# Mutations in an antibody Fv against a Rhizobium DUF6894 protein

The target was a DUF6894 domain-containing protein from Rhizobium.

Target sequence: MLYYFNLCSDDWIDIDQQGVDLPTLEDARREADRAAREMVAELVLENRRIDGLRFEIADQDGNRLETVRFRDVIRFE

Starting Fv, numbered sequentially within VH and VL: VH: QVQLVQSGAEVKKPGASVKVSCKAFGYGSADLRTHWVRQAPGQGLEWVGWINKYFPQTNYAQKFQGRVTMTRDTSISTAYMELSRLRSDDTAVYYCARDLLENSELDIWGQGTMVTVSS VL: DIQMTQSPSSVSASVGDRVTIACRASESISNKLNWYQQRPGKAPQLLIYAASNLQSGVPSRFSGSGSGTDFTLTINSLQPEDFATYYCQQTYTGRPTFGGGTKLEIK

Backbone model:
């Protein structure tokens, strides 16, 4: 099924126009989580804010299925 | 320091396609999205689109929808822009530039790639 | 897409002059405006981000102001290296757009 990974901030939304064909929503969440972790690592290296950044996973009709917040992918303990 | 190095100049006929590369060098390769911006001779800057480094997500200017494809190969830190069905008014210098999301400022630019489309 | 209009399209000035360049957005973009300098034959370089913040290494004679639809770039006490073309860019949407540019020439 196609899952759309919108990249969002408090100020803007970048709509994913292509989507990614993945078997399940859990696979989509896992992929968004992996990408968010890699992106957070780069933002930390550049001393950039991550607060407010998130992936919003949607279906082909634009229904929001799940949110992966960048701040939530960091493990502190 | 991060540097963006682009592929060499191209000369193409109308109707052909061109694929330009942009390779990142330096510590961290700290870029999240690669933008492509073109500049026709004597003209201003025109945004073509961007591609996310870590996810196959793209956004294209409406003018280029259906003619442009952006891809990347993260194993060699390289982004690509392919423009098809070339016309003479596609003659321009094509720049890549990085952005780190927060303000979408393009703080590091490649040297540019001249693409000439002539009959 | 949001249209960005720069004025003037060109300006002639002397070393030591003060110059103001305007950029207008077709709709409100908050403070999501960047300014770039492009010297002949070179790639653009970032000067100002988010309307008024100087990029690291940019001389303090450059300043930016504005919000909403009307923005300005000001260069105090022009230096020989400041003769270049200047572009504004909105980043309010996922499809950034540039102004048409302002060429600053030596008088």
């Amino acid at each position: 099924m196609l899952y759309y990974f919108n990249l969002c901030s408090d100020d803007w939304i970048d709509i994913d126009q292509q989507g990614v064909d993945l078997p399940t929503l859990e696979d989509a969440r896992r992929e968004a989580d992996r990408a968010a972790r890699e992106m957070v690592a780069e933002l930390v290296l550049e001393n950039r804010r991550i607060d407010g950044l998130r992936f919003e996973i949607a279906d082909q009709d634009g229904n929001r299925l799940e949110t992966v917040r960048f701040r939530d992918v960091i493990r502190f303990e | 320091q991060v540097q963006l190095v682009q592929s060499g100049a191209e000369v193409k006929k109308p109707g052909a396609s061109v694929k330009v590369s942009c390779k990142a060098f330096g510590y961290g390769s700290a870029d999240l999205r690669t933008h492509w911006v073109r500049q026709a001779p004597g003209q201003g800057l025109e945004w073509v689109g961007w591609i996310n480094k870590y996810f196959p997500q793209t956004n294209y200017a409406q003018k280029f929808q259906g003619r442009v494809t952006m891809t990347r190969d993260t194993s060699i830190s390289t982004a690509y822009m392919e423009l098809s069905r070339l016309r003479s008014d596609d003659t321009a210098v094509y720049y890549c530039a990085r952005d780190l999301l927060e303000n979408s400022e393009l703080d590091i630019w490649g040297q540019g790639t001249m693409v000439t489309v002539s009959s | 897409d949001i249209q960005m209009t720069q004025s003037p399209s060109s300006v002639s000035a002397s070393v030591g002059d003060r110059v103001t360049i305007a950029c207008r957005a077709s709709e409100s973009i908050s403070n999501k405006l960047n300014w770039y300098q492009q010297r002949p034959g070179k790639a653009p370089q970032l000067l100002i981000y988010a309307a008024s913040n100087l990029q690291s290494g940019v001389p303090s004679r450059f300043s930016g102001s504005g919000s909403g639809t009307d923005f300005t770039l000001t260069i105090n006490s022009l230096q020989p290296e400041d003769f270049a073309t200047y572009y504004c860019q909105q980043t309010y949407t996922g499809r950034p757009t540039f102004g048409g540019g302002t060429k600053l020439e030596i008088k």

All structures and outcomes described here were computed, not measured.

## Round 1: VH E105Y and VL R95H

With VH E105Y and VL R95H, the binder was expected to bind about as tightly as the starting design. VH Tyr105 replaced a salt bridge to target Arg48 with a hydrogen bond, which may have been an adequate substitute. VL His95, like the arginine before it, only grazed target Gln17. The starting design remained the baseline.

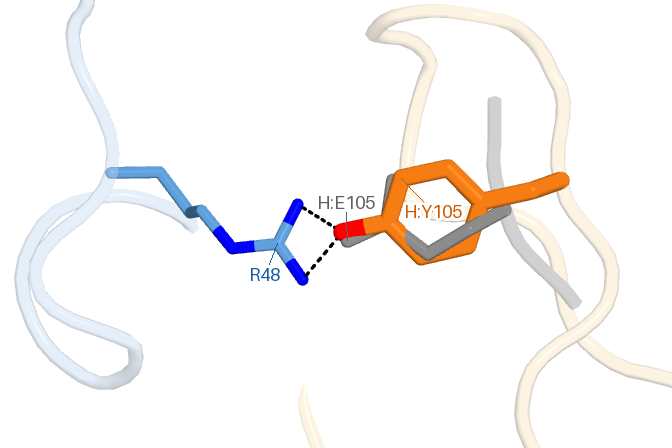
VH E105Y beside target Arg48, with the old side chain in gray, the new one in orange and the target in blue. Dashes in these pictures mark polar contacts in a single prediction; the description keeps to bonds found in a majority of the models.

## Round 2: VH S104H

The VH S104H variant was a stronger predicted binder than the baseline. In CDR-H3, Ser104 had made no lasting contact, whereas histidine lay against Trp12 in a target loop. VH Leu101 gained a backbone hydrogen bond to the same tryptophan, and VH Tyr27 reached target Leu45. The larger ring probably helped seat CDR-H3 against the loop. The mutation was kept.

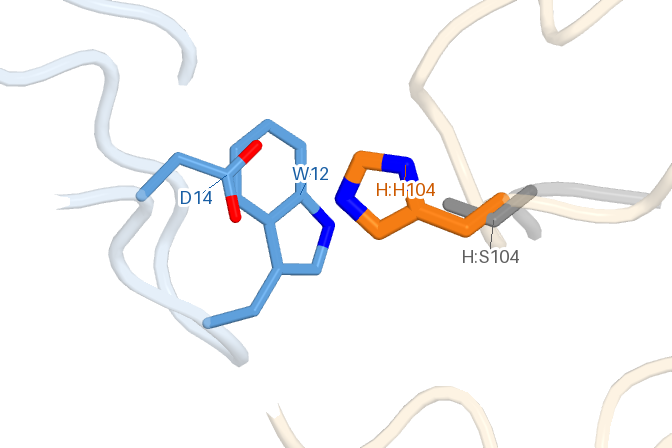
VH S104H with target Trp12 and Asp14.

## Round 3: VH E102D

After VH E102D, predicted affinity was on a par with the baseline. The shorter CDR-H3 residue kept its backbone hydrogen bond to target Trp12, but traded a salt bridge and hydrogen bond with target Arg49 for a salt bridge and packing with neighboring Arg48. One arginine apparently served about as well as the other. The mutation was not retained.

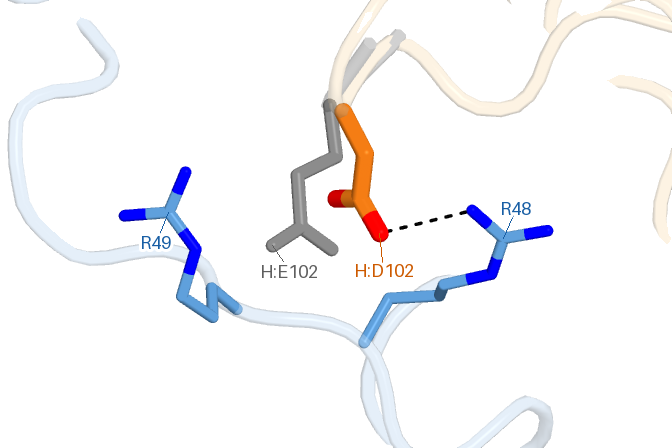
VH E102D with target Arg48 and Arg49.

## Round 4: VH F55N

The computed effect of VH F55N on affinity was detrimental. The CDR-H2 phenylalanine had rested against target Ala35, Met39 and Phe55, of which asparagine kept only the last. A small polar amide probably covered this nonpolar patch of helix and strand poorly. The baseline was unchanged.

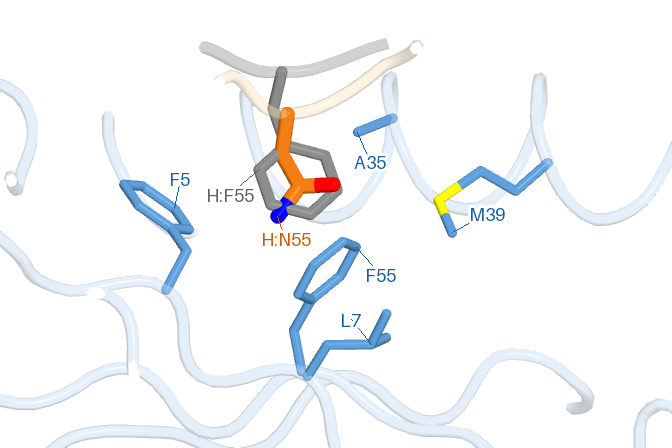
VH F55N with target Phe5, Leu7, Ala35, Met39 and Phe55.

## Round 5: VH L32F

VH L32F was a regression from the baseline in modelled binding. In CDR-H1, phenylalanine met target Met39, Glu42 and Leu43, just as leucine had. However, target Glu42 lost its salt bridge with VH Lys53 and its hydrogen bond with VH Tyr54, suggesting that the added bulk disturbed neighboring contacts along the helix. Leucine was retained.

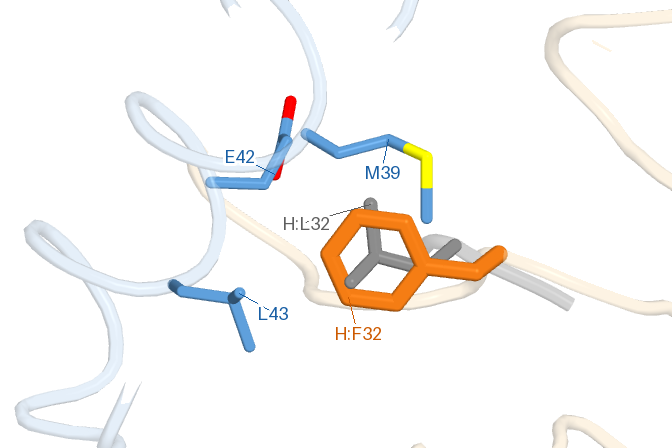
VH L32F with target Met39, Glu42 and Leu43.

## Round 6: VH Y54R and VH E102D

With VH Y54R and E102D, the binder was expected to bind about as tightly as the baseline. In CDR-H2, Arg54 gave up the tyrosine's contacts with target Glu38, Met39 and Glu42, and sat near the like charge of target Arg34. Its new salt bridge to target Glu31 may have compensated. VH Asp102 this time only skimmed target Trp12, Arg48 and Arg49. Neither mutation was kept.

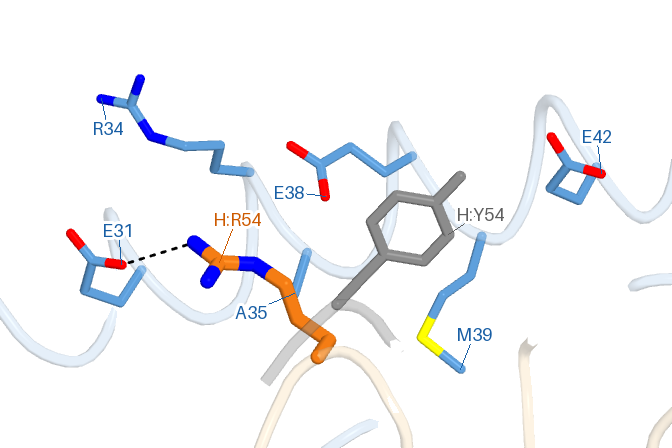
VH Y54R with target Glu31, Arg34, Ala35, Glu38, Met39 and Glu42.

## Round 7: VH D99Q

The VH D99Q variant was predicted to be a stronger binder than the baseline. CDR-H3 Asp99 had lacked a stable partner, and glutamine only brushed target Asp14, but the binding pose shifted. VH Leu32 moved from target Met39, Glu42 and Leu43 to Asp14, while VH Ala30 met target Leu43. Removing a negative charge near an acidic surface may have helped, although the glutamine's own contact did not explain the gain. This variant became the baseline.

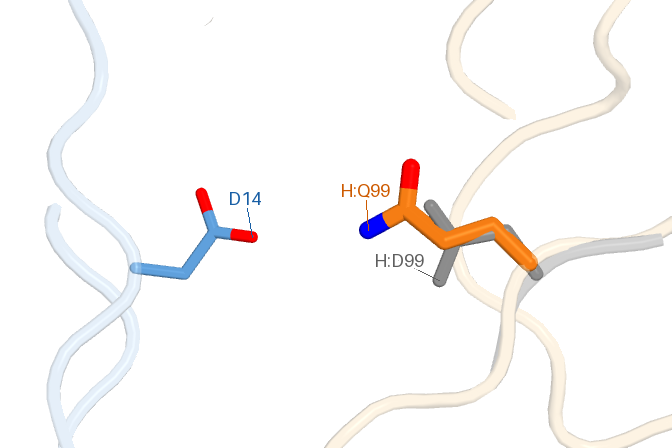
VH D99Q near target Asp14, with the previous binder superimposed on the new pose.

## Round 8: VH Y54F

After VH Y54F, the binder showed a loss in predicted affinity relative to the baseline. Phenylalanine preserved the backbone hydrogen bond to target Arg34 and the packing against Glu38 and Met39, but could not hydrogen-bond to target Glu42. Together with the arginine variant, this suggested that the position benefited from a polar link to an acidic helix residue. Tyrosine was retained.

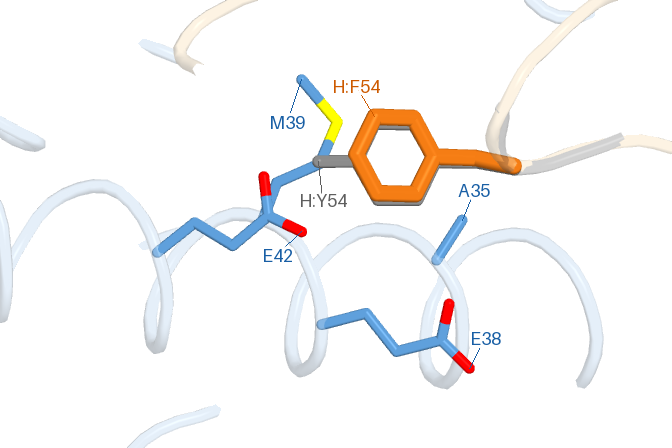
VH Y54F with target Ala35, Glu38, Met39 and Glu42.

## Round 9: VH F55H

The effect of VH F55H on modelled affinity was strongly detrimental. In the shifted pose, phenylalanine had nestled among target Phe5, Val20, Glu31, Ala35 and Phe55. Histidine kept only target Phe5 and Glu31, adding a hydrogen bond to the latter, and VH Gln57 lost its hold on target Gly19 and Val20. The new bond apparently could not replace broad hydrophobic contact. The mutation was discarded.

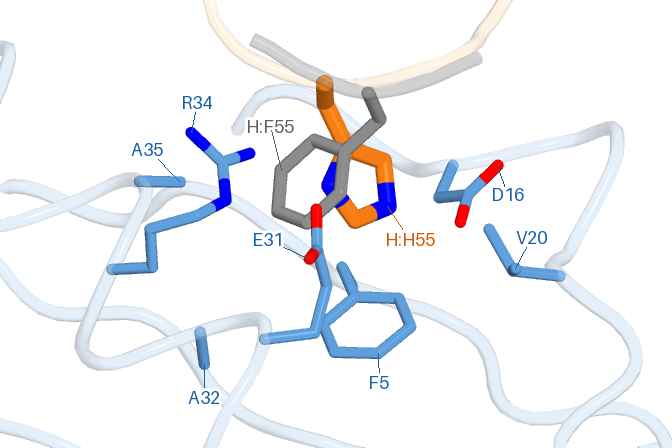
VH F55H with target Phe5, Val20, Glu31, Ala35 and nearby residues.

## Round 10: VH R33H

VH R33H was a step down from the baseline in predicted binding. CDR-H1 Arg33 had formed a salt bridge with target Asp14, whereas histidine found no lasting partner. Being shorter and mostly uncharged, it was probably ill suited to this loop aspartate. Arginine was retained.

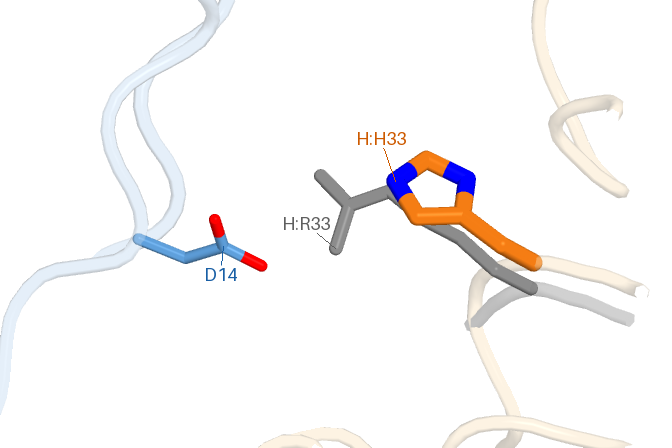
VH R33H with target Asp14.

## Round 11: VH S29T

With VH S29T, the binder was expected to bind much as the baseline did. Both serine and threonine made only glancing contact from CDR-H1 to target Glu42 and Glu46, so the extra methyl group seemed to matter little. The mutation was not carried forward.

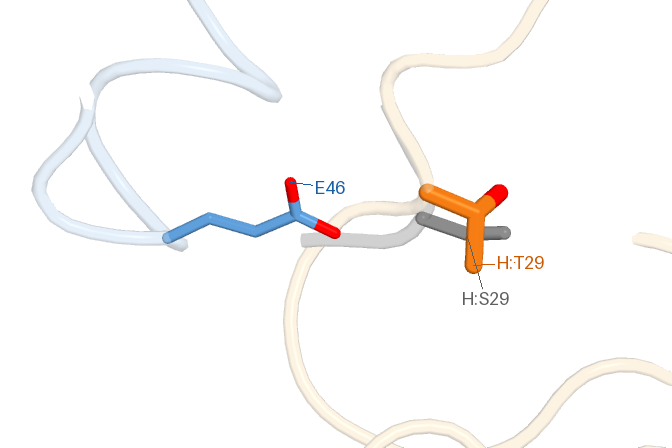
VH S29T with target Glu46.

## Round 12: VH L101Q

The VH L101Q variant was a far weaker predicted binder than the baseline. CDR-H3 Leu101 had lain against target Trp12 and Met39; glutamine kept Trp12 but exchanged Met39 for target Leu7. VH His104 also lost its contacts with target Asp14. Placing an amide among hydrophobic side chains probably carried a desolvation cost. Leucine stayed in place.

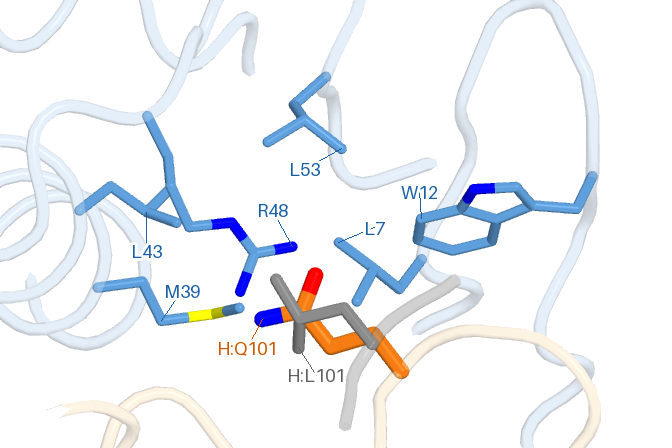
VH L101Q with target Leu7, Trp12, Met39, Leu43, Arg48 and Leu53.

## Round 13: VH D31S and VL T91Y

After VH D31S and VL T91Y, the binder showed a gain in computed affinity over the baseline. In CDR-H1, Ser31 lightly touched target Glu42, where aspartate had made no persistent contact. VL position 91, in CDR-L3, engaged the target neither before nor after. Reduced repulsion from the acidic helix was plausible, but the contacts gave no clear explanation, and neither mutation was tested alone. Both were kept.

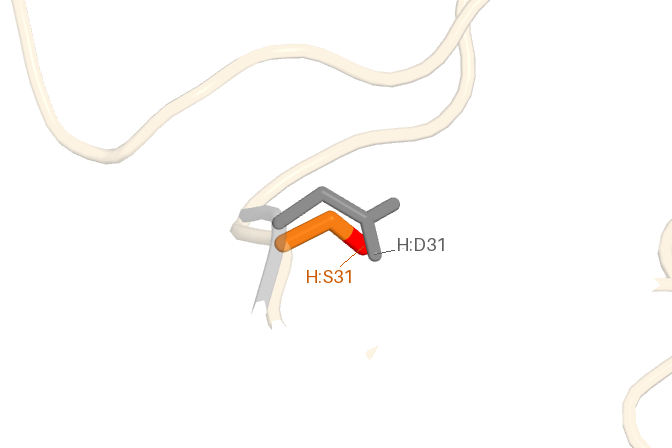
VH D31S, with no target residue close enough to be shown.

## Round 14: VH Q57N and VH L101V

The joint effect of VH Q57N and L101V on predicted affinity was severely detrimental. In CDR-H2, Asn57 kept a hydrogen bond to target Asp16 but lost Gln18, Val20 and the Gly19 backbone. VH Val101 contacted target Met39 instead of Trp12. Both side chains were shorter, so lost reach was a likely cause, though their contributions could not be separated. Neither was kept.

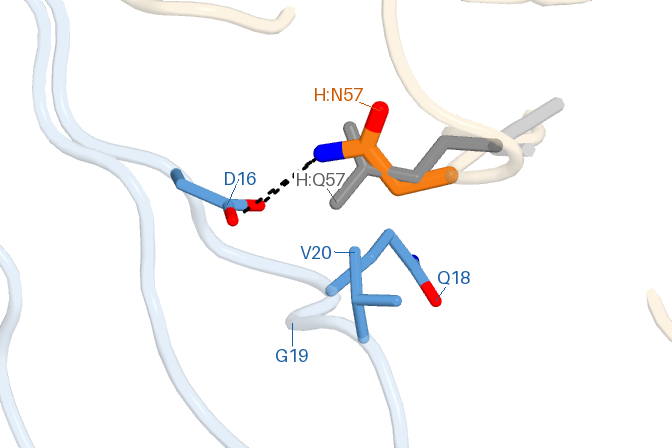
VH Q57N with target Asp16, Gln18, Gly19 and Val20.

## Round 15: VH F55M and VL G94L

VH F55M with VL G94L was a large regression from the baseline in modelled binding. Methionine retained only target Phe5 among the ring's partners, while VL Leu94 in CDR-L3 made firmer contact with target Gln17 than glycine had. Lost aromatic packing would fit the earlier results at VH position 55, but a cost from the VL mutation could not be excluded. Both were discarded.

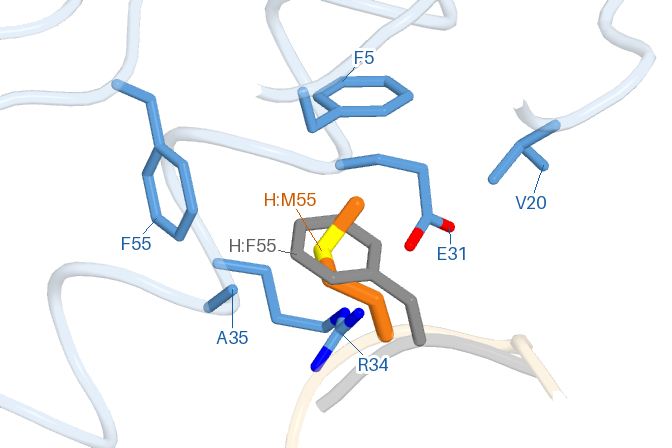
VH F55M with target Phe5, Val20, Glu31, Arg34, Ala35 and Phe55.

## Round 16: VH R98Y and VH L100G

With VH R98Y and L100G, the binder was expected to bind more tightly than the baseline. Neither new CDR-H3 residue held a stable contact, so the Arg98 salt bridge to target Glu46 and the Leu100 packing against target Arg48 disappeared. However, VH Leu101 regained target Met39, and VH His104 again hydrogen-bonded to target Asp14. Relief of repulsion between VH Arg98 and target Arg48, or a more flexible loop, may have outweighed the losses. The mutations were kept as a pair.

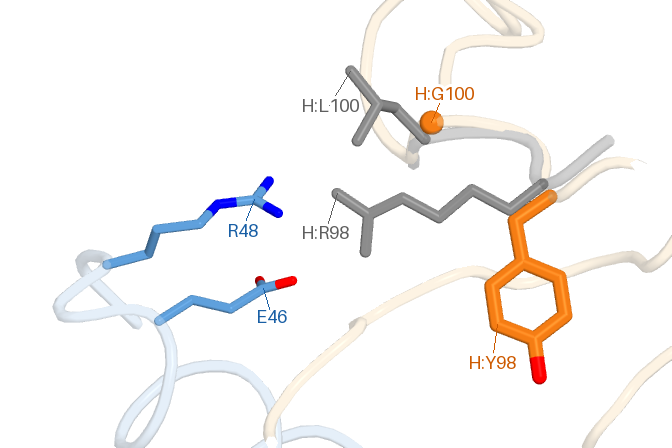
VH R98Y and L100G with target Glu46 and Arg48.

## Final design

The best design carried VH D31S, R98Y, D99Q, L100G and S104H, together with VL T91Y. It was predicted to bind far better than the start, and its interface was modelled with confidence.

Final sequence: VH: QVQLVQSGAEVKKPGASVKVSCKAFGYGSASLRTHWVRQAPGQGLEWVGWINKYFPQTNYAQKFQGRVTMTRDTSISTAYMELSRLRSDDTAVYYCAYQGLENHELDIWGQGTMVTVSS VL: DIQMTQSPSSVSASVGDRVTIACRASESISNKLNWYQQRPGKAPQLLIYAASNLQSGVPSRFSGSGSGTDFTLTINSLQPEDFATYYCQQYYTGRPTFGGGTKLEIK

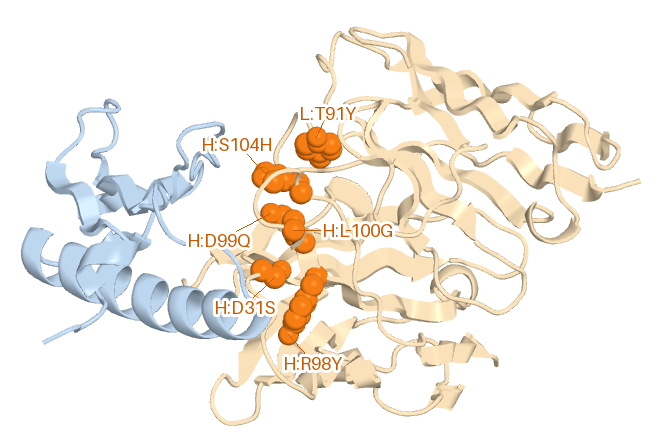
The final complex, with the target in pale blue, the binder in pale orange and side chains that differ from the start as orange spheres.

## What the predictions favored

VH carried the final interface. In CDR-H2, the predictions favored phenylalanine at position 55 against target Phe5, Val20, Ala35 and Phe55. VH position 54 suited a side chain able to bond with a helix glutamate, as tyrosine did with target Glu42. VH Gln57 spanned target Asp16 to Val20, although its length was tested only in a paired mutation.

Around target Trp12 and Asp14, the preferred VH residues were a long, positive arginine at 33, a hydrophobic leucine at 101 and a histidine ring at 104. Neutral glutamine was favored over aspartate at VH 99. Removal of charge at VH 31 and 98 also accompanied predicted gains, each time alongside another mutation. VH positions 29, 102 and 105 tolerated the changes tried.

The predictions argued against polar replacements at VH 55 or 101, removing the VH Tyr54 hydroxyl, breaking the salt bridge to target Asp14 and, at least in the earlier pose, adding bulk at VH 32.